Mutating a minibinder against a Streptomyces protein

The target is a putative restriction endonuclease domain-containing protein from Streptomyces, possibly just one domain of it: MIPAPGAKHQRASSRLWHVLDAAAEAAGAPVEVLKTVNVVLPEGLFIPDIAVVDARTVDEDPVACEAEAVLLVVVVSSPASRRIDRLFKPPFYADGGIEHLWRLELEPVPALIVSQLENGRYMERTVAEEGRMTLIEKPFPVEADPAALVRRKR

The starting design is a helical minibinder of 69 residues: RERIFRQMKDDALRHVAENVGEEYVAEAEEIFSAAVARGLRRGLSPEEMAELMREMLDAIEEYAREQAQ

Modelled complex:
């Protein structure tokens, strides 16, 4: 087990979870938005920060979700973890056939990189930049502003 | 070739435990094991695997350094 993520990481992931959960509900998508669930990939078990999973699979209460049931994984990156999250993890998720991969970069400027699997590789479709709401249409309509995900409360 | 790749992984994990921090071994093992499995499936040469392992190890060290700050 790696050291637990710091509070800024957890704040951002929790806020993105809330955005995804609300959007899935509004779209009537038959999914559950889960945090820190085991995902079975061809090369081993991985624990993304967020996984959007077929609701019927969740109802079976598995200890680990098969990749086929996962529509989207989200990885929340600090500057320190960026190389691992950007370069080394995506091929493993792609090998599992997971259609959507999002990376939320927290610093120096928050950004949400939205990718979709195509021909065994993730292709960036949208980059949501701080300061405005960006509509992401798949796997279901989601509006997000990365600044809101990292904003300090005063 | 499988034995060589597993030895590379074991050596890298030992390096993490001894020089980076025992608390990072579990994540490193996850990533290194997955990389070995993938490299074997894709037919990487020992030289290609060694370079990949070095890059991953360097990334783990960077991550650990930032967490310690």
């Amino acid at each position: 087990m790696i050291p637990a993520p710091g509070a800024k990481h957890q704040r951002a992931s929790s806020r993105l979870w809330h955005v995804l959960d609300a959007a899935a509900e509004a779209a009537g998508a038959p999914v559950e938005v889960l945090k820190t669930v085991n995902v079975v990939l061809p090369e081993g078990l991985f624990i993304p920060d967020i996984a959007v999973v077929d609701a019927r699979t969740v109802d079976e209460d598995p200890v680990a979700c098969e990749a086929e049931a996962v529509l989207l994984v989200v990885v929340v990156s600090s500057p320190a973890s960026r190389r691992i999250d950007r370069l080394f993890k995506p091929p493993f998720y792609a090998d599992g056939g997971i259609e959507h991969l999002w990376r939320l970069e927290l610093e120096p400027v928050p950004a949400l990189i939205v990718s979709q699997l195509e021909n065994g590789r993730y292709m960036e479709r949208t980059v949501a930049e701080e300061g405005r709401m960006t509509l992401i249409e798949k796997p279901f309509p989601v509006e997000a502003d990365p600044a809101a995900l990292v904003r300090r409360k005063r | 070739r499988e034995r060589i790749f597993r030895q590379m992984k074991d050596d890298a994990l030992r390096h993490v435990a001894e020089n980076v921090g025992e608390e990072y071994v579990a994540e490193a093992e996850e990533i290194f094991s997955a990389a070995v499995a993938r490299g074997l499936r894709r037919g990487l040469s020992p030289e290609e695997m060694a370079e990949l392992m070095r890059e991953m190890l360097d990334a783990i060290e960077e991550y650990a350094r930032e967490q310690a700050q």

The site centres on a helical stretch of the target, where nonpolar Ala80, Ile84, Phe88 and Phe92 lie among charged Arg83, Lys89 and Asp95. Beside it are a loop carrying Glu43 and a strand carrying Phe46. The binder meets this surface with its second and third helices. All structures here are models, and each verdict on binding comes from computation rather than experiment. Every trial starts from the best design so far and is compared with it. Mutations are always in the binder.

Trial 1 changes Glu62 to Gln and Glu66 to Gln on the third helix. Glu62 forms a salt bridge with the target's Arg83, and Glu66 rests against its Ala80. The pair is predicted to strengthen binding and is kept. Gln62 hydrogen bonds to Arg83, while Gln66 stays against Ala80 and adds a hydrogen bond to its backbone. An amide can donate hydrogen bonds as well as accept them, which may help here, though the effects of the two mutations cannot be separated.

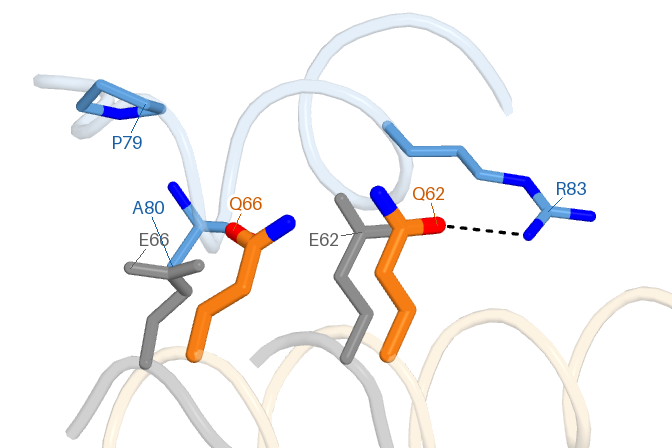
Glu62 to Gln and Glu66 to Gln near the target's Pro79, Ala80 and Arg83, with old side chains gray, new ones orange and target residues blue. Each close-up shows one of several predicted models, with close polar atoms joined by dashes; only those that persist from model to model count as bonds in the text.

Trial 2 pairs Glu27 to Gln with Ala59 to Ser. Glu27 has no consistent partner in the current model, whereas Ala59 sits against the target's Arg83 and Phe88. The variant ranks far lower, and no reliable bound arrangement emerges. Ser59 is the likelier cause, since a hydroxyl pressed against a nonpolar surface gives up water and may find no replacement partner.

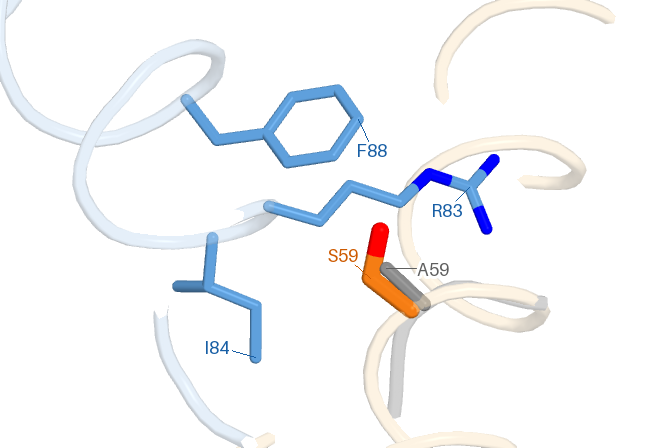
Ala59 to Ser, overlaid on the earlier pose, with the target's Arg83, Ile84 and Phe88.

In trial 3 the mutations are Ala34 to Ser and Gln66 to Arg. Ala34 nestles among the target's Glu43, Phe46 and Phe92, and Gln66 holds the backbone of Ala80. Predicted binding weakens sharply, leaving the binder's placement uncertain. Serine may be too polar for a spot between two aromatic rings, and arginine brings a positive charge near the target's Arg83.

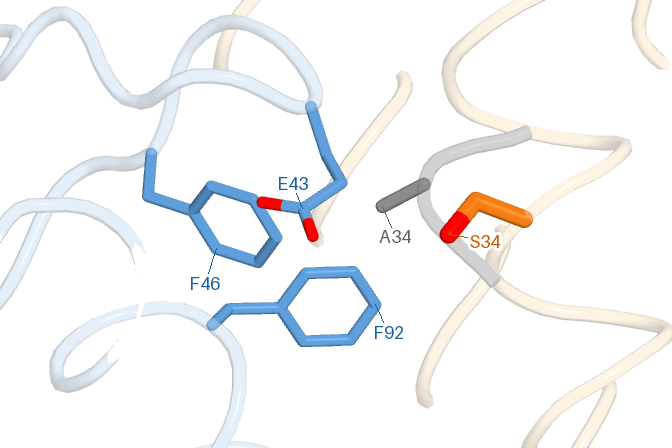
Ala34 to Ser beside the target's Glu43, Phe46 and Phe92.

Trial 4 makes Ile31 to Phe and Tyr63 to Gln. Ile31 only grazes the target's Ile84 and Phe92, while Tyr63 lies across Ala80, Ser81 and Ile84. This design ranks higher and is carried forward. Phe31 packs against Ile84, Lys89 and Phe92, Gln63 keeps the tyrosine's partners, and the binder's Ala59 now reaches Ile84 too. The larger ring at 31 plausibly fills space that isoleucine leaves empty, although Gln63 may also contribute.

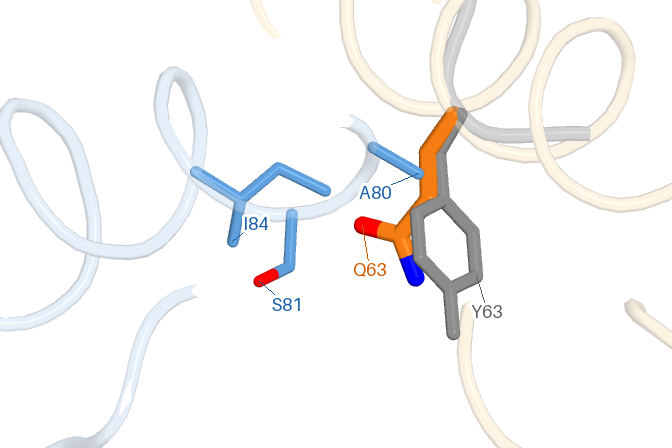
Tyr63 to Gln with the target's Ala80, Ser81 and Ile84.

Trial 5 combines Ala34 to Asp with Arg42 to Tyr. Ala34 still contacts the target's Glu43, Phe46 and Phe92, and Arg42 forms a salt bridge with Asp95. The result ranks much lower, without a dependable model of the complex. Both mutations look costly on chemical grounds: aspartate puts a negative charge beside Glu43 and two phenylalanines, and tyrosine cannot supply a charge to pair with Asp95.

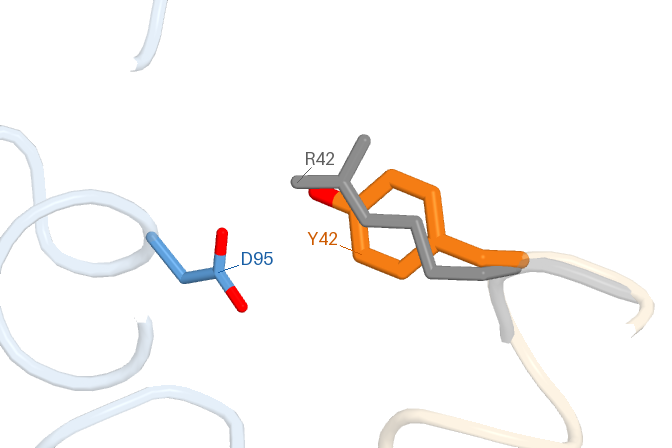
Arg42 to Tyr, overlaid on the earlier pose, with the target's Asp95.

Trial 6 tests Ala34 to Ser alongside Ala59 to Tyr. The first alanine faces the target's Glu43, Phe46 and Phe92, the second its Arg83, Ile84 and Phe88. Binding is predicted to weaken greatly, and the binder finds no clear position. Besides the polar serine, there is probably a problem of size, because a tyrosine ring is unlikely to fit where a methyl group already meets three residues.

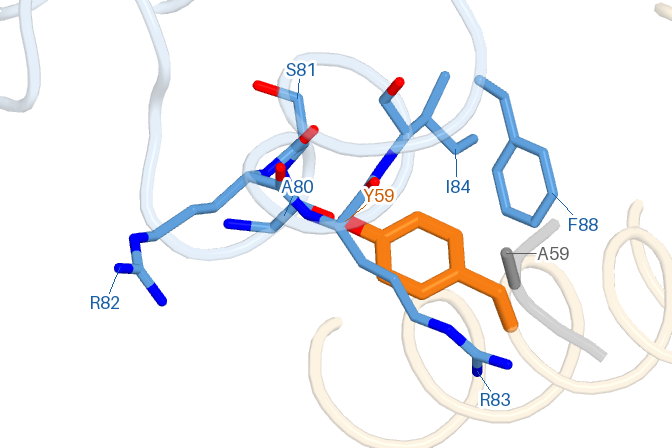
Ala59 to Tyr, overlaid on the earlier pose, with the target's Ala80 through Ile84 and Phe88.

Trial 7 introduces Glu27 to Met and Asp58 to Trp. Glu27 here touches the target's Ile2, and Asp58 makes a salt bridge with Arg83. The variant falls far down the ranking. Met27 still touches Ile2 and Trp58 leans on Arg83, but the salt bridge is gone, as are the hydrogen bond from the binder's Gln62 to Arg83 and the contact of its Gln63 with Ile84. Packing against Arg83 seems a poor substitute for satisfying its charge.

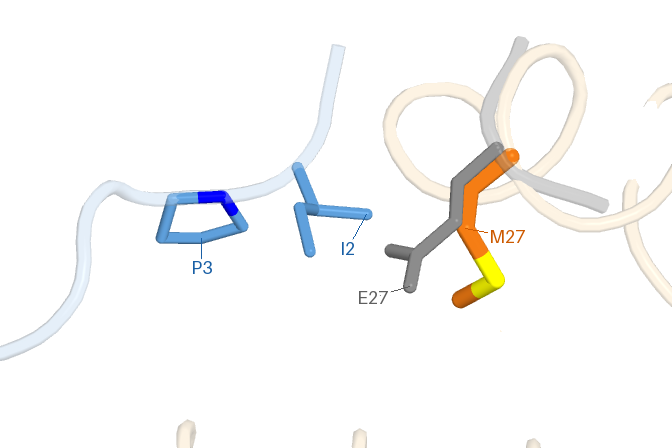
Glu27 to Met near the target's Ile2 and Pro3.

Trial 8 changes Ala59 to Asp and Gln63 to Phe. Ala59 is enclosed by the target's Arg83, Ile84 and Phe88, and Gln63 covers Ala80, Ser81 and Ile84. A large loss of binding is predicted, with no trustworthy pose to inspect. Position 63 has already held an aromatic ring in earlier designs, so suspicion falls mainly on Asp59. Even with Arg83 nearby, burying a carboxylate against Ile84 and Phe88 is likely expensive.

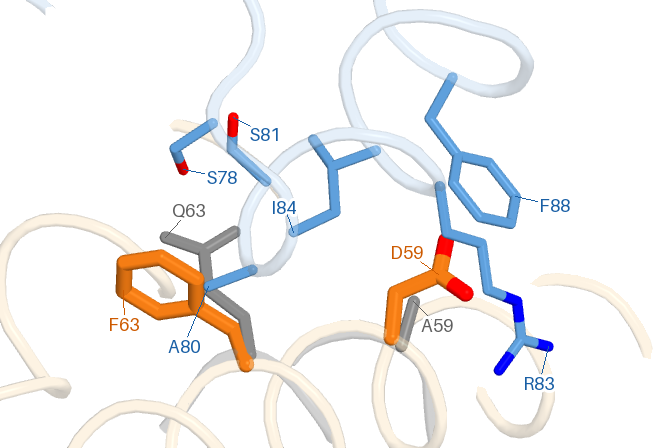
Ala59 to Asp and Gln63 to Phe, overlaid on the earlier pose, with target residues including Ala80, Arg83, Ile84 and Phe88.

In trial 9, Ala34 to Ser accompanies Arg41 to Gln. Ala34 adjoins the target's Glu43, Phe46 and Phe92, and Arg41 forms salt bridges with both Glu43 and Asp95. The design ranks far lower and cannot be placed with confidence. Glutamine removes the charge that pairs with those acids. Ser34 has also now accompanied steep drops with three different partner mutations, which counts against it without isolating it.

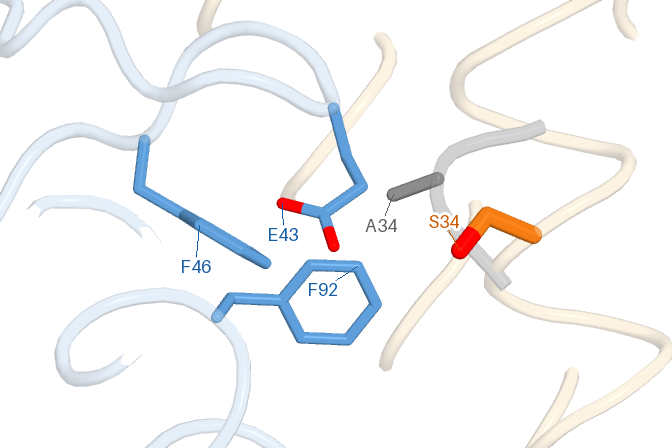
Ala34 to Ser with the target's Glu43, Phe46 and Phe92.

Trial 10 makes Arg41 to Glu and Gln67 to Ala. Arg41 bridges the target's Glu43 and Asp95, while Gln67 just brushes Ala80. Predicted binding is much weaker, and the docking is unresolved. Gln67 has little contact to lose, so the likelier explanation is the charge reversal, which sets a third acid beside two on the target.

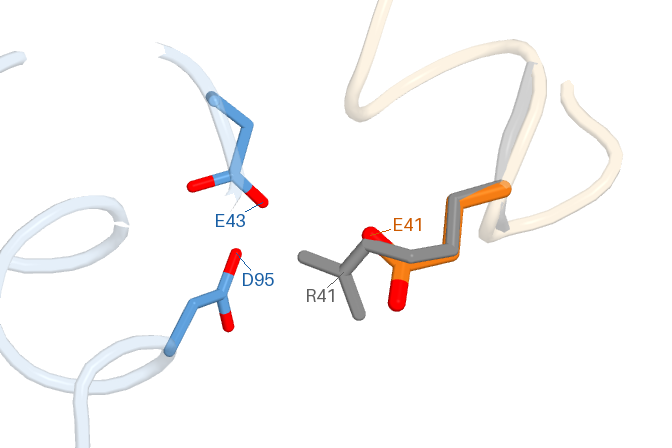
Arg41 to Glu, overlaid on the earlier pose, with the target's Glu43 and Asp95.

Trial 11 brings Glu30 to Gln, Ala34 to Met and Met56 to Phe. Glu30 lightly touches the target's Ile2, Ala34 meets Glu43, Phe46 and Phe92, and Met56 rests on Phe88. Together they are predicted to strengthen binding, and all three are kept. Gln30 hydrogen bonds to the backbone of Leu45 and packs against Phe46. Met34 adds Gly44 to alanine's partners, and Phe56 contacts Ile84 as well as Phe88. The binder's Ile60 also reaches Ile84, while its Phe31 and Gln63 lose touch with that residue. No single mutation can take the credit, but position 34 evidently has room for a flexible nonpolar chain, suggesting that the trouble with serine and aspartate is polarity.

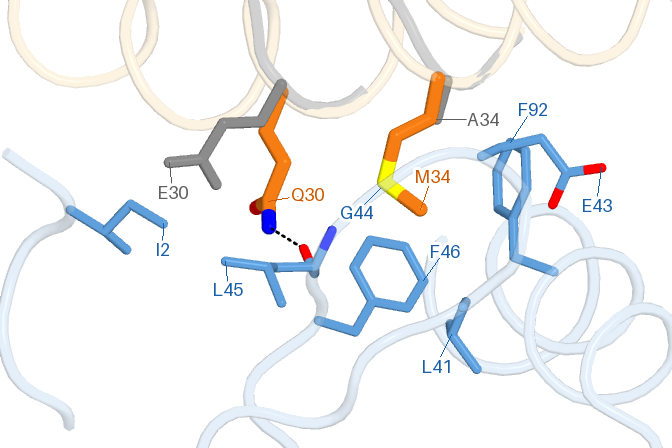
Ala34 to Met and Glu30 to Gln with target residues including Glu43, Gly44, Leu45, Phe46 and Phe92.

Trial 12 changes Glu27 to Leu, Ala35 to Pro and Ala37 to Leu, all on the second helix. Glu27 skims the target's Ile2 and Ile84, Ala35 skims Phe92, and Ala37 packs against Glu43. The variant ranks far lower, and the binder sits differently on the target. Pro35 contacts Phe88 and Phe92, but neither leucine finds a lasting partner. Proline lacks the backbone hydrogen needed for helical hydrogen bonding, so it may distort the helix that carries much of the interface.

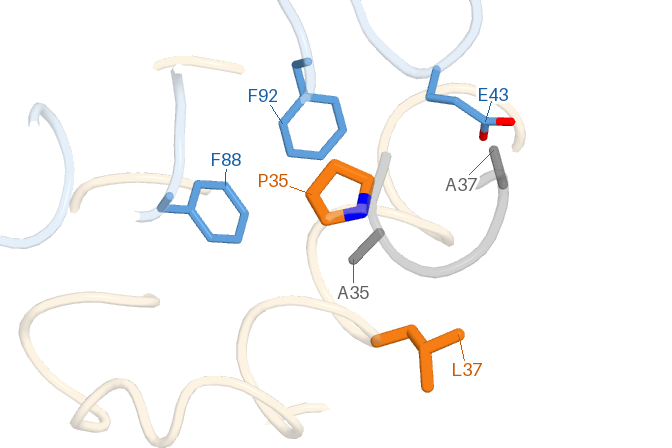
Ala35 to Pro and Ala37 to Leu with the target's Glu43, Phe88 and Phe92.

Trial 13 pairs Glu27 to Asp with Gln63 to Glu. Glu27 makes only glancing contact with the target's Ile2 and Ile84, and Gln63 lies against Ala80 and Ser81. The pair is predicted to weaken binding severely, and no convincing complex forms. Glu63 may place a charge where it is poorly solvated, and aspartate favors helices less than glutamate does, but the contacts do not settle the cause.

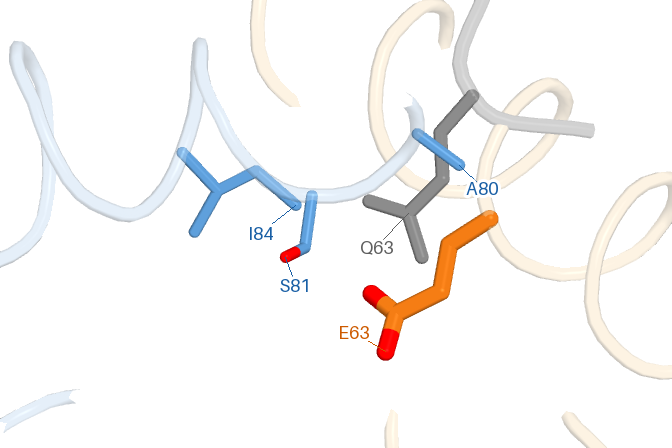
Gln63 to Glu near the target's Ala80, Ser81 and Ile84.

Trial 14 makes Glu27 to Gln and Gln66 to Ile. Glu27 is at the fringe of the target's Ile2 and Ile84, and Gln66 packs on Ala80, without its earlier hydrogen bond in this model. The design ranks higher and becomes the best design so far. Gln27 hardly touches Ile84, Ile66 covers both Pro79 and Ala80, and the binder's Gln63 loses Ser81. Isoleucine plausibly suits that small nonpolar patch. Since Gln27 is tolerated here, Ser59 also looks more responsible for the drop in trial 2.

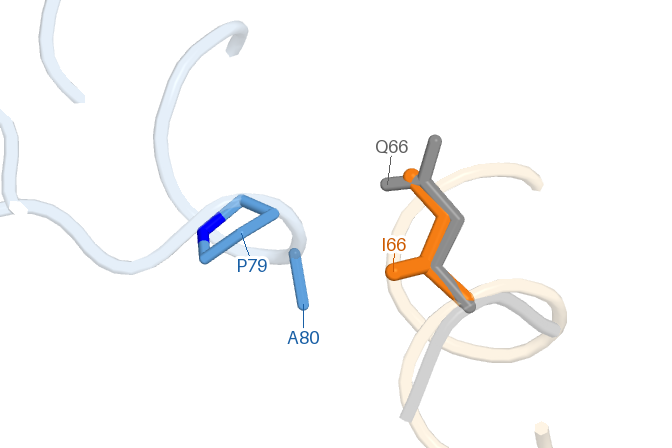
Gln66 to Ile with the target's Pro79 and Ala80.

Trial 15 combines Ala37 to Tyr, Arg38 to His and Ala59 to Asp. Ala37 touches the target's Glu43, and Arg38 lies along Glu43 and Phe92 while forming a salt bridge with Asp95. Ala59 contacts Arg83, Ile84 and Phe88. The ranking drops steeply, with no well-defined binding mode. Tyrosine may crowd the loop, histidine is shorter than arginine and mostly uncharged, and aspartate again brings charge into a tight spot. Any of these could suffice.

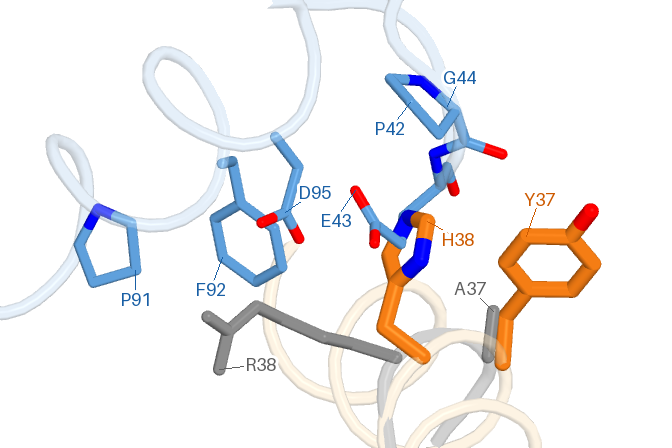
Ala37 to Tyr and Arg38 to His, overlaid on the earlier pose, with target residues including Glu43, Phe92 and Asp95.

In trial 16 the mutations are Ala35 to Met, Arg41 to Lys and Gln67 to Glu. Ala35 grazes the target's Phe92, Arg41 pairs with Glu43 and Asp95, and Gln67 rests on Ala80. Binding is predicted to strengthen, so the set is retained. Met35 and Glu67 make much the same contacts as their predecessors, and Lys41 keeps only the salt bridge to Glu43. Elsewhere, the binder's Phe31 gains contact with Phe46, Ile84 and Lys89, while its Leu52 loses Phe88 and its Ile66 loses Pro79. The mutated residues' own contacts do not explain the gain, which may come from a better seating of Phe31. Unlike glutamine or glutamate, lysine preserves the positive charge at 41.

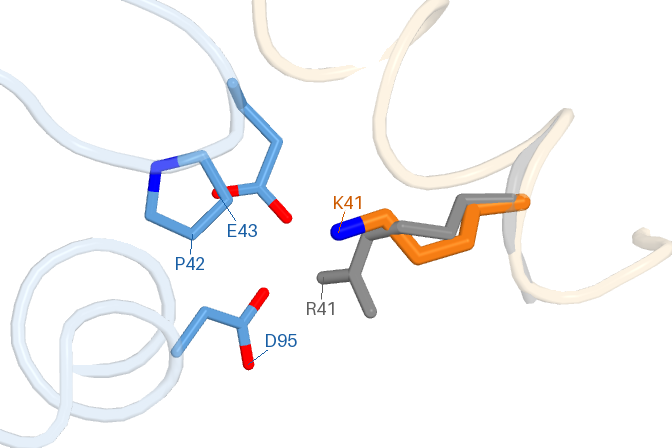
Arg41 to Lys with the target's Pro42, Glu43 and Asp95.

Trial 17 changes Arg38 to Ala, Glu55 to Met and Ile66 to Ala. Arg38 contacts the target's Glu43 and Phe92 and pairs with Asp95, Glu55 lies against Phe88, and Ile66 against Ala80. The variant ranks far lower, and its position on the target is indeterminate. Shortening Arg38 removes both a salt bridge and packing surface, making it the leading suspect, though the other two mutations may add to the loss.

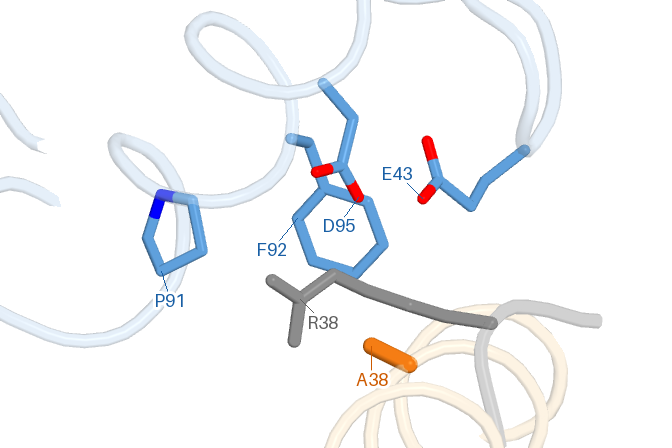
Arg38 to Ala with the target's Glu43, Pro91, Phe92 and Asp95.

The best design overall is the one from trial 16, which carries the mutations of trials 1, 4, 11, 14 and 16. It ranks far higher than the start, and its interface is predicted with confidence. Its sequence is: RERIFRQMKDDALRHVAENVGEEYVAQAEQFFSMMVARGLKRGLSPEEMAELMREFLDAIEQQARIEAQ

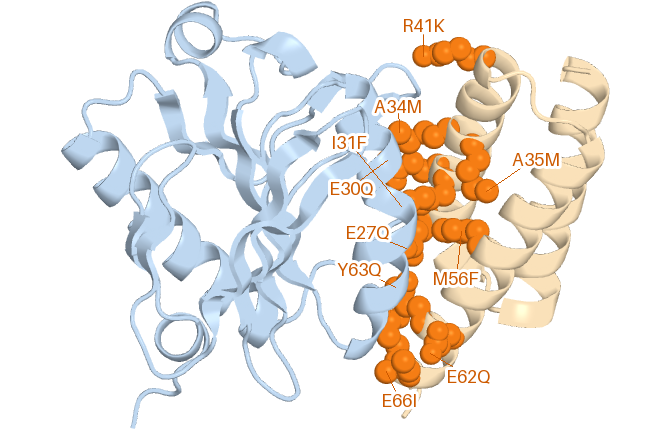
The whole final complex, with the target pale blue, the binder pale orange and side chains that differ from the start as orange spheres.

Every trial changes several residues, so the preferences at individual positions remain inferences. The predictions favor a nonpolar centre, with the binder's Phe31, Met34, Phe56 and Ile60 covering the target's Phe46, Ile84, Phe88 and Phe92. Position 59 appears to need a small nonpolar residue, as every variant replacing its alanine ranks far lower. Position 34 accepts alanine or methionine, while designs with serine or aspartate there fare poorly.

Around that centre, the predictions favor positive charge at binder positions 38, 41 and 42, facing the target's Glu43 and Asp95, with either arginine or lysine at 41. They favor Asp58 and Gln62 as partners for the target's Arg83, and Gln30 for the backbone of its Leu45. Over the target's Ala80, they favor uncharged Gln63 and Ile66. The changes to avoid are polar groups at 34 or 59, bulk at 59 and probably 37, proline within the second helix, and removal or reversal of the charges that face the target's Glu43, Asp95 and, from position 58, Arg83.